A surface made of helices, with hydrophobic side chains scattered among acidic and other polar ones, poses a mixed chemical problem: a binder must cover methionine, isoleucine and leucine while finding partners for the charged groups between them. The target here is the PTS system lactose/cellobiose-specific transporter subunit IIA, and the binder is an antibody Fv. All the structures and binding effects described below are computed, and none has been measured.

Target sequence: MTKKILDVEMIAMTLIGYAGETKSLAYQAMSVAKEGKFDEAEELMKQATEEMLKAHELQTDLIVREAGGEKLDVGLIMVHSQDHLMTAILFKELAKEFIDIYKRLAQK

Starting design: VH: EVQLVQSGAEVKKPGSSVKVSCKASGYTSYIFEMHWVRQAPGQGLEWIGEILPYLGTIKYNQKFKDRATLTVDKSTSTAYMELSSLRSEDTAVYYCAREEPLGYGIHIVVWGQGTLVTVSS VL: DIQMTQSPSSVSASVGDRVTITCKASQSIFNYLAWYQQKPGKSPKLLIYKASILASGVPSRFSDSGSGTDFTLTISSLQPEDFATYFCQQYRKHPFTFGGGTKVEIK

Numbering runs sequentially along each chain and follows no antibody scheme. Binder residues are marked VH or VL, and unmarked residues belong to the target. Each step mutates the reference, meaning the best design so far, and is compared with it.

## Step 1: VH position 106

What does VH p.Ile106Met do in CDR-H3? Computed binding goes down sharply, and the starting design remains the reference. VH Ile106 has no consistent contact with the target, yet with methionine the complex cannot be modelled reliably. Contacts do not explain this, though the branched isoleucine may help shape the loop.

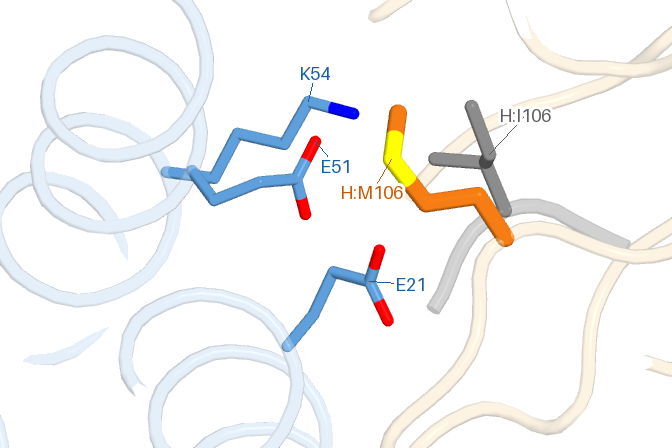
VH p.Ile106Met is laid onto the earlier design's pose, with the old side chain gray, the new one orange, and target Glu21, Glu51 and Lys54 blue. Here and below, any dashes link polar atoms that lie close in one sampled model; the text follows the consensus of the predictions, so the two can differ.

## Step 2: VH position 33

How does VH p.Glu33Tyr fare in CDR-H1? It comes out far ahead in the prediction and becomes the reference. The glutamate's salt bridge to Lys54 gives way to tyrosine packing against the same lysine. Elsewhere, VH Ile31 meets Ile11, VH Tyr54 meets Glu57, and the backbone of VH Ile106 hydrogen-bonds to Glu21, while some other CDR-H1 packing against Met10 and Ile11 is lost. Removing a negative charge may suit this largely acidic site, even at the price of a salt bridge.

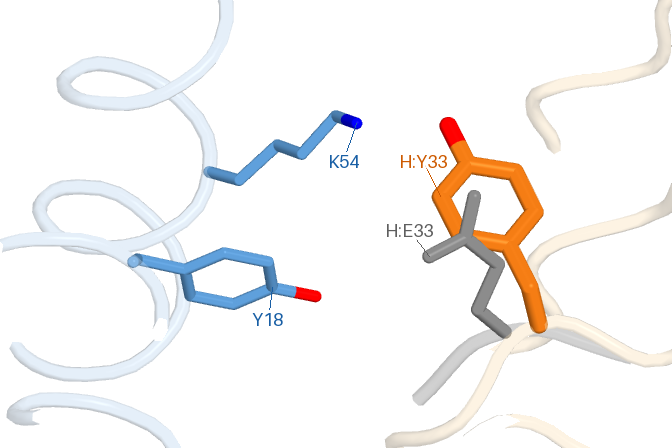
VH p.Glu33Tyr is shown with target Tyr18 and Lys54.

## Step 3: VH positions 30 and 104

What happens with two arginines, VH p.Tyr30Arg/p.Tyr104Arg? The modelled interaction gets weaker, and neither is kept. In CDR-H1, VH Arg30 replaces glancing contacts with a salt bridge to Asp61, but sits near the like charge of Arg65. In CDR-H3, VH Arg104 keeps the tyrosine's contact with His84 and loses that with Ile16. Either repulsion or lost packing could be responsible.

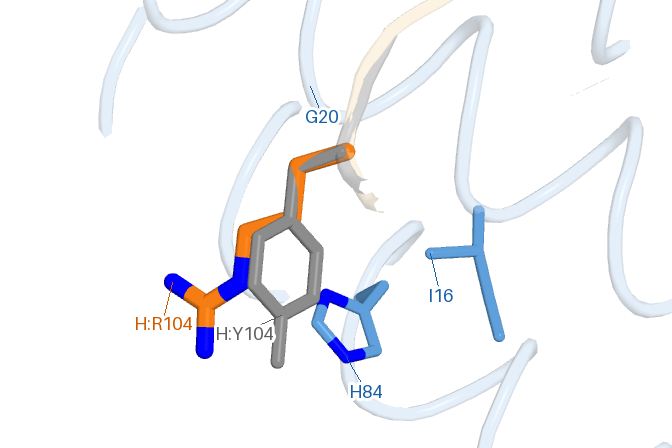
VH p.Tyr104Arg appears beside target Ile16, Gly20 and His84.

## Step 4: VH position 32

Does adding a hydroxyl through VH p.Phe32Tyr matter? Computed binding stays about level, so phenylalanine remains. This CDR-H1 ring trades packing against Met10 for packing and a hydrogen bond with Thr14, apparently an even exchange.

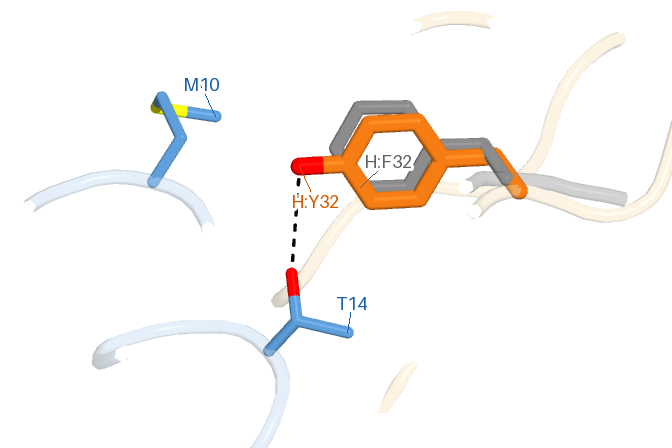
VH p.Phe32Tyr is drawn with target Met10 and Thr14.

## Step 5: VH position 104 and VL position 92

What follows from VH p.Tyr104Thr/VL p.Arg92Thr? The pair comes out behind in the prediction and is dropped. VH Thr104 only grazes the target, where tyrosine rests against Ile16 and His84. In CDR-L3, VL Thr92 gives up the arginine's packing against Leu44 and its hydrogen bond to Gln47. New hydrogen bonds from VH Tyr30 to Arg65 and VL Asn31 to Gln28 do not compensate. Shorter reach is a plausible cause, but the two mutations cannot be judged separately.

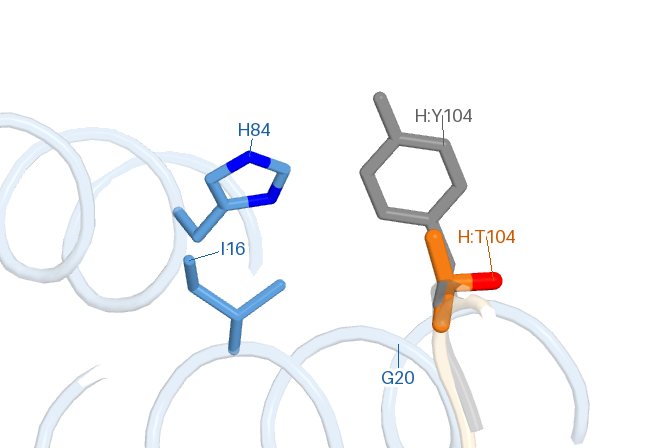
VH p.Tyr104Thr is shown near target Ile16, Gly20 and His84.

## Step 6: VH position 105

What is the effect of VH p.Gly105Ser in CDR-H3? The modelled interaction gets stronger, and serine is carried forward. Glycine only brushes Gly17 and Glu21, whereas serine forms a hydrogen bond to Glu21. A small hydrogen-bond donor probably suits this spot because it can partner the carboxylate while adding little bulk.

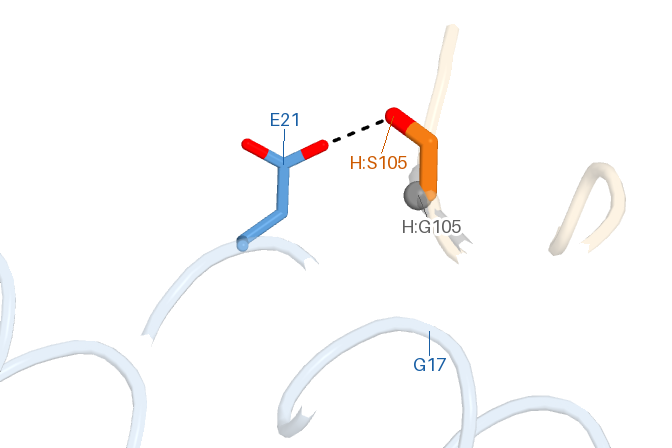
VH p.Gly105Ser appears with target Gly17 and Glu21.

## Step 7: VH positions 33 and 104

What comes of replacing two tyrosines through VH p.Tyr33Pro/p.Tyr104Ser? Computed binding goes up, and both mutations enter the reference. Locally, contact shrinks: VH Pro33 no longer packs against Lys54, and VH Ser104 merely skims Ile16 and His84. VH Ile106 also loses its packing against Thr14 and Gly17.

However, VH Leu52 now lies against Lys54, VH Tyr27 regains Met10, and VH Lys59 forms a salt bridge with Glu50. The smaller residues may let neighbouring loops settle more favorably, although neither mutation can take the credit alone.

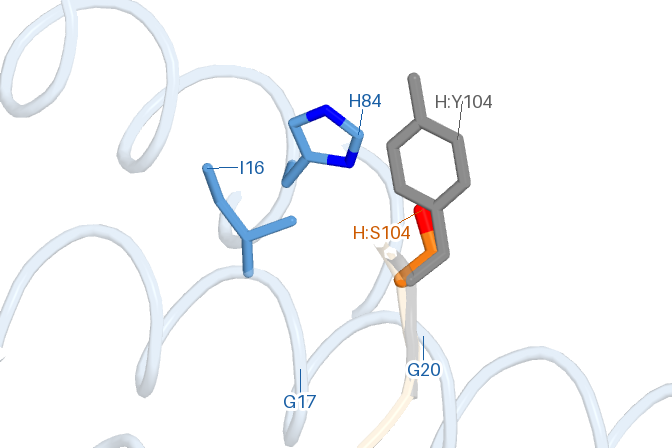
VH p.Tyr104Ser is drawn beside target Ile16, Gly17, Gly20 and His84.

## Step 8: VH position 28

How does the larger side chain of VH p.Thr28Leu perform? The prediction is essentially unchanged, and the reference stands. Threonine in this CDR-H1 position lightly touches Asp7, while leucine packs against Asp7, Met10 and Ile11. The added contact brings no evident benefit, for reasons the contacts do not reveal.

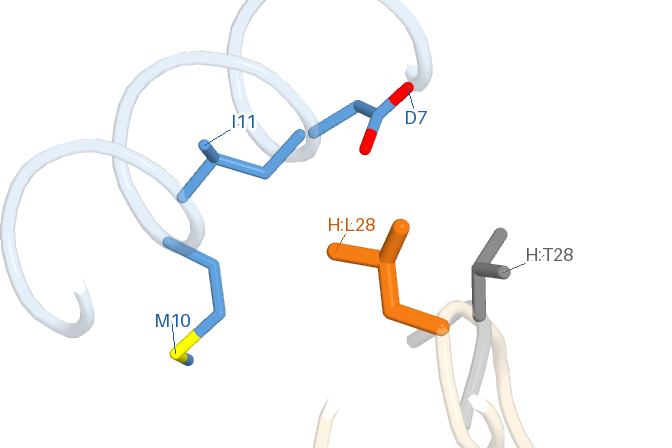
VH p.Thr28Leu is shown with target Asp7, Met10 and Ile11.

## Step 9: VL position 32

What does VL p.Tyr32Val do in CDR-L1? The modelled interaction gets much weaker, so tyrosine stays. It hydrogen-bonds to Ser24 and lies against Leu25, whereas valine makes no lasting contact. VL Arg92 also loses its packing against Leu44 and its hydrogen bonds to Gln47. This suggests that the long, hydroxyl-tipped ring both grips the target and helps position the rest of VL.

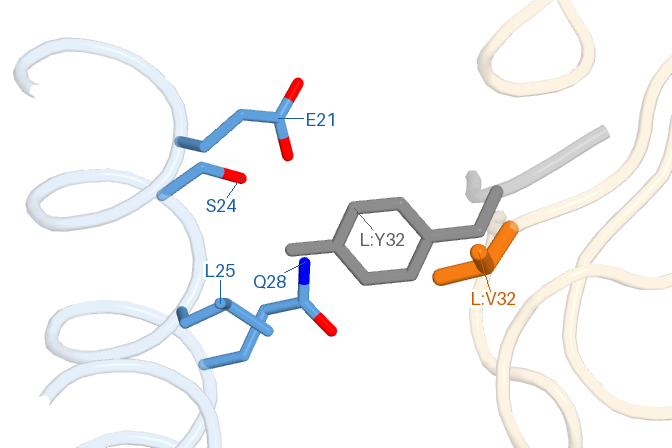
VL p.Tyr32Val appears with target Glu21, Ser24, Leu25 and Gln28.

## Step 10: VH position 31

How does the site respond to VH p.Ile31Gln in CDR-H1? Computed binding goes down, and the mutation is discarded. Isoleucine packs against Ile11 and Leu58, which glutamine hardly reaches. VH Phe32 gains contact with Thr14, but VH Tyr54 loses its hydrogen bond to the Lys54 backbone. A polar amide is probably a poor match for this hydrophobic patch.

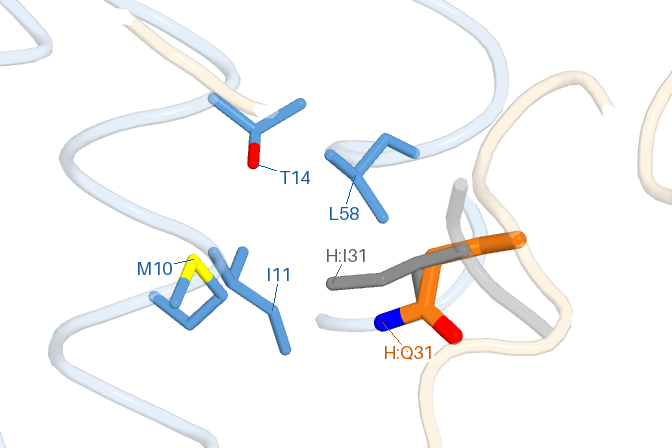
VH p.Ile31Gln is drawn among target Met10, Ile11, Thr14 and Leu58.

## Step 11: VH position 28 again

What difference does VH p.Thr28Asn make? The variant is about level in the prediction, and threonine is retained. Both side chains only graze Asp7. Together with the leucine result, this points to a tolerant position that contributes little.

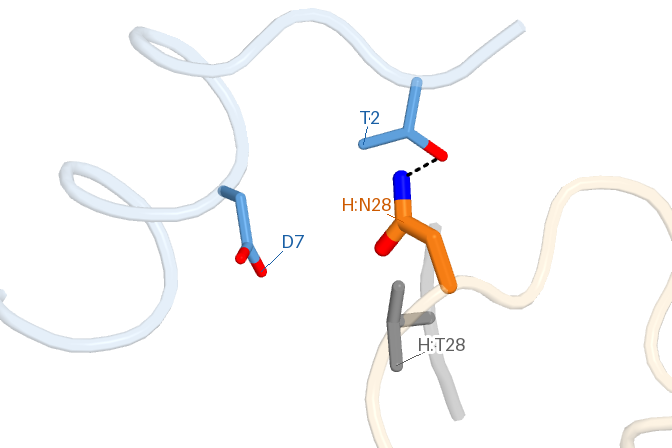
VH p.Thr28Asn is shown near target Thr2 and Asp7.

## Step 12: VH position 101

What happens with VH p.Pro101Trp in CDR-H3? It comes out far behind in the prediction and is not kept. Proline fits against Met10, Met13 and Thr14, while the tryptophan variant yields no dependable bound arrangement, leaving its contacts unknown. The indole may be too large, or the loop may need proline's rigidity.

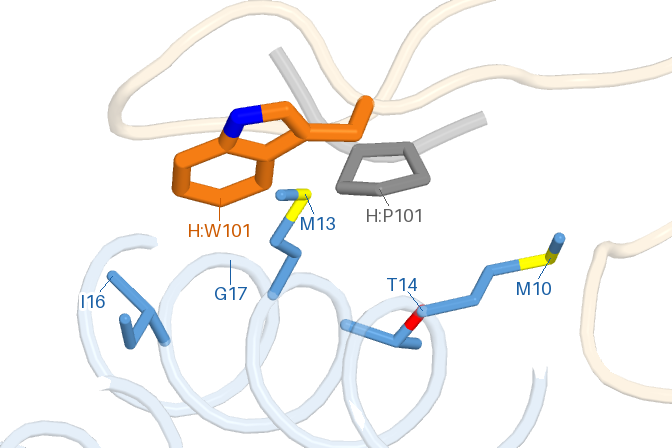
VH p.Pro101Trp appears with target Met10, Met13, Thr14, Ile16 and Gly17.

## Step 13: VL positions 31 and 32

What if the CDR-L1 tyrosine shifts one place, through VL p.Asn31Tyr/p.Tyr32Val? Computed binding drops steeply, and the reference is unchanged. VL Tyr31 takes over the hydrogen bond to Ser24 and packs against Gln28, which asparagine only brushes. But VL Val32 does not reach Leu25, VL Phe30 trades Val32 and Leu44 of the target for its Ser31, and VL Arg92 loses its salt bridge to Glu43. Read alongside step 9, this suggests that restoring the hydrogen bond cannot replace a ring at VL position 32.

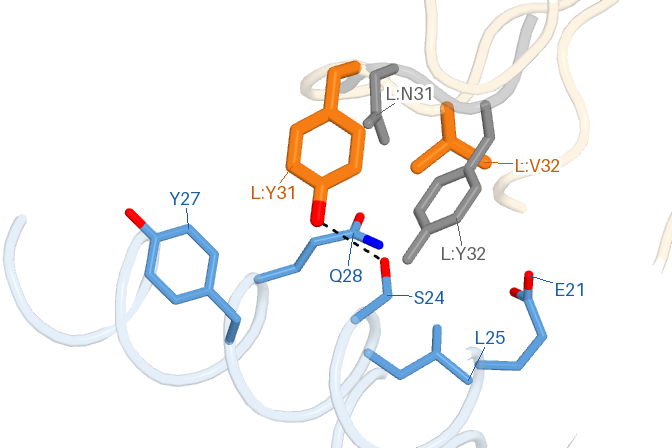
VL p.Asn31Tyr/p.Tyr32Val is drawn with target Glu21, Ser24, Leu25, Tyr27 and Gln28.

## Step 14: VL positions 30 and 50

How does VL p.Phe30Val/p.Lys50Arg fare? The modelled interaction gets weaker, and both mutations are set aside. In CDR-L1, valine keeps the phenylalanine's contact with Gln28 but loses target Val32 and Leu44. In CDR-L2, arginine preserves the lysine's salt bridge to Glu21. Lost hydrophobic packing is the likelier cause, though neither mutation is tested alone.

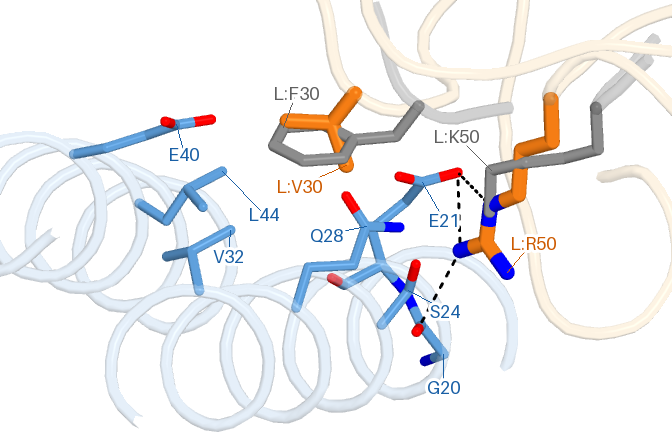
VL p.Phe30Val/p.Lys50Arg is shown with target residues including Glu21, Gln28, Val32 and Leu44.

## Step 15: VH positions 28 and 106

What do two earlier mutations do together, as VH p.Thr28Leu/p.Ile106Met? Computed binding goes down by a large margin, and the pair is rejected. VH Leu28 packs against Asp7 and Met10. VH Met106 keeps the isoleucine's contact with Tyr18 and adds Thr14, Gly17 and a backbone hydrogen bond to Glu21.

Meanwhile, VH Tyr27 moves from Met10 to Lys3, VH Tyr30 loses its hydrogen bond to Asp61, and VH Tyr54 switches its own from the Lys54 backbone to Asp61. Steps 1 and 8 implicate methionine, whose extra contacts may come at the expense of the wider fit.

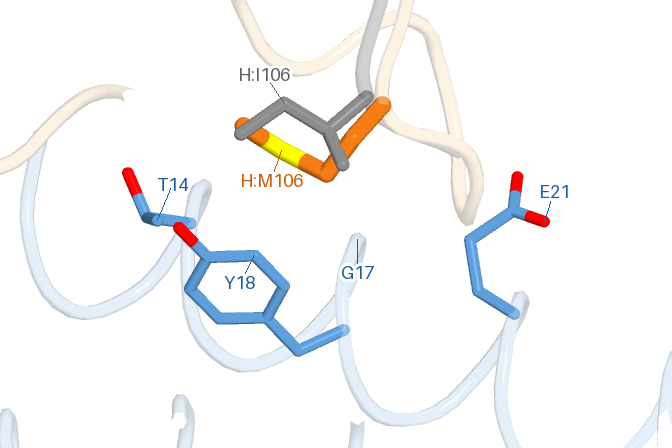
VH p.Ile106Met appears beside target Thr14, Gly17, Tyr18 and Glu21.

## Step 16: A ring at VH position 106

What results from VH p.Ile106Phe? The variant falls far behind in the prediction, so isoleucine stays. Isoleucine rests against Tyr18, but with phenylalanine the binder cannot be placed on the target with confidence. As with methionine, hydrophobicity alone seems insufficient, and the compact, branched shape probably matters.

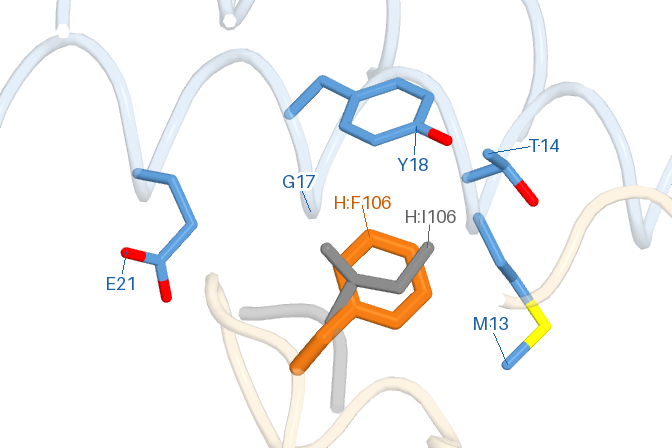
VH p.Ile106Phe is drawn with target Met13, Thr14, Gly17, Tyr18 and Glu21.

## The resulting design

The best design is the reference from step 7, which differs from the start by VH p.Glu33Pro/p.Tyr104Ser/p.Gly105Ser. It comes out far ahead of the start in the prediction, and its interface is modelled with moderate confidence.

Final design: VH: EVQLVQSGAEVKKPGSSVKVSCKASGYTSYIFPMHWVRQAPGQGLEWIGEILPYLGTIKYNQKFKDRATLTVDKSTSTAYMELSSLRSEDTAVYYCAREEPLGSSIHIVVWGQGTLVTVSS VL: DIQMTQSPSSVSASVGDRVTITCKASQSIFNYLAWYQQKPGKSPKLLIYKASILASGVPSRFSDSGSGTDFTLTISSLQPEDFATYFCQQYRKHPFTFGGGTKVEIK

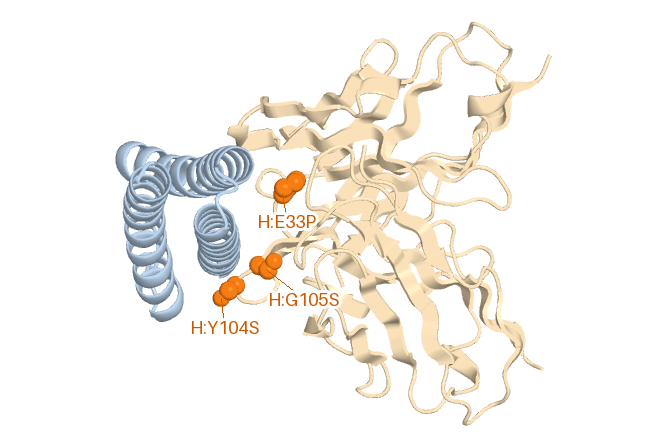
The whole final complex shows the target in pale blue and the binder in pale orange, with side chains that differ from the start as orange spheres.

## What this target wants

The predictions favor compact hydrophobic residues in VH: VH Pro101 against Met10, Met13 and Thr14, VH Ile106 against Tyr18, and VH Ile31 against Ile11 and Leu58. In VL they favor aromatic rings, most clearly VL Tyr32 at Ser24 and Leu25. Paired mutations give less direct support to VL Phe30 at target Val32 and Leu44, and to the long VL Arg92 at Glu43, Leu44 and Gln47.

Among polar contacts, they favor a small donor, VH Ser105, beside Glu21, which also pairs with VL Lys50. VH position 33 does better uncharged, and serine at VH position 104 is favored in combination with VH Pro33. VH position 28 tolerates both replacements tried, and VH position 32 accepts phenylalanine or tyrosine.

The predictions argue against tryptophan at VH position 101, methionine or phenylalanine at VH position 106, a polar amide at VH position 31, and removing the VL rings. A positive charge near Arg65 also deserves caution. Added local contact does not by itself raise computed binding, so each mutation is best judged by what happens across the whole interface.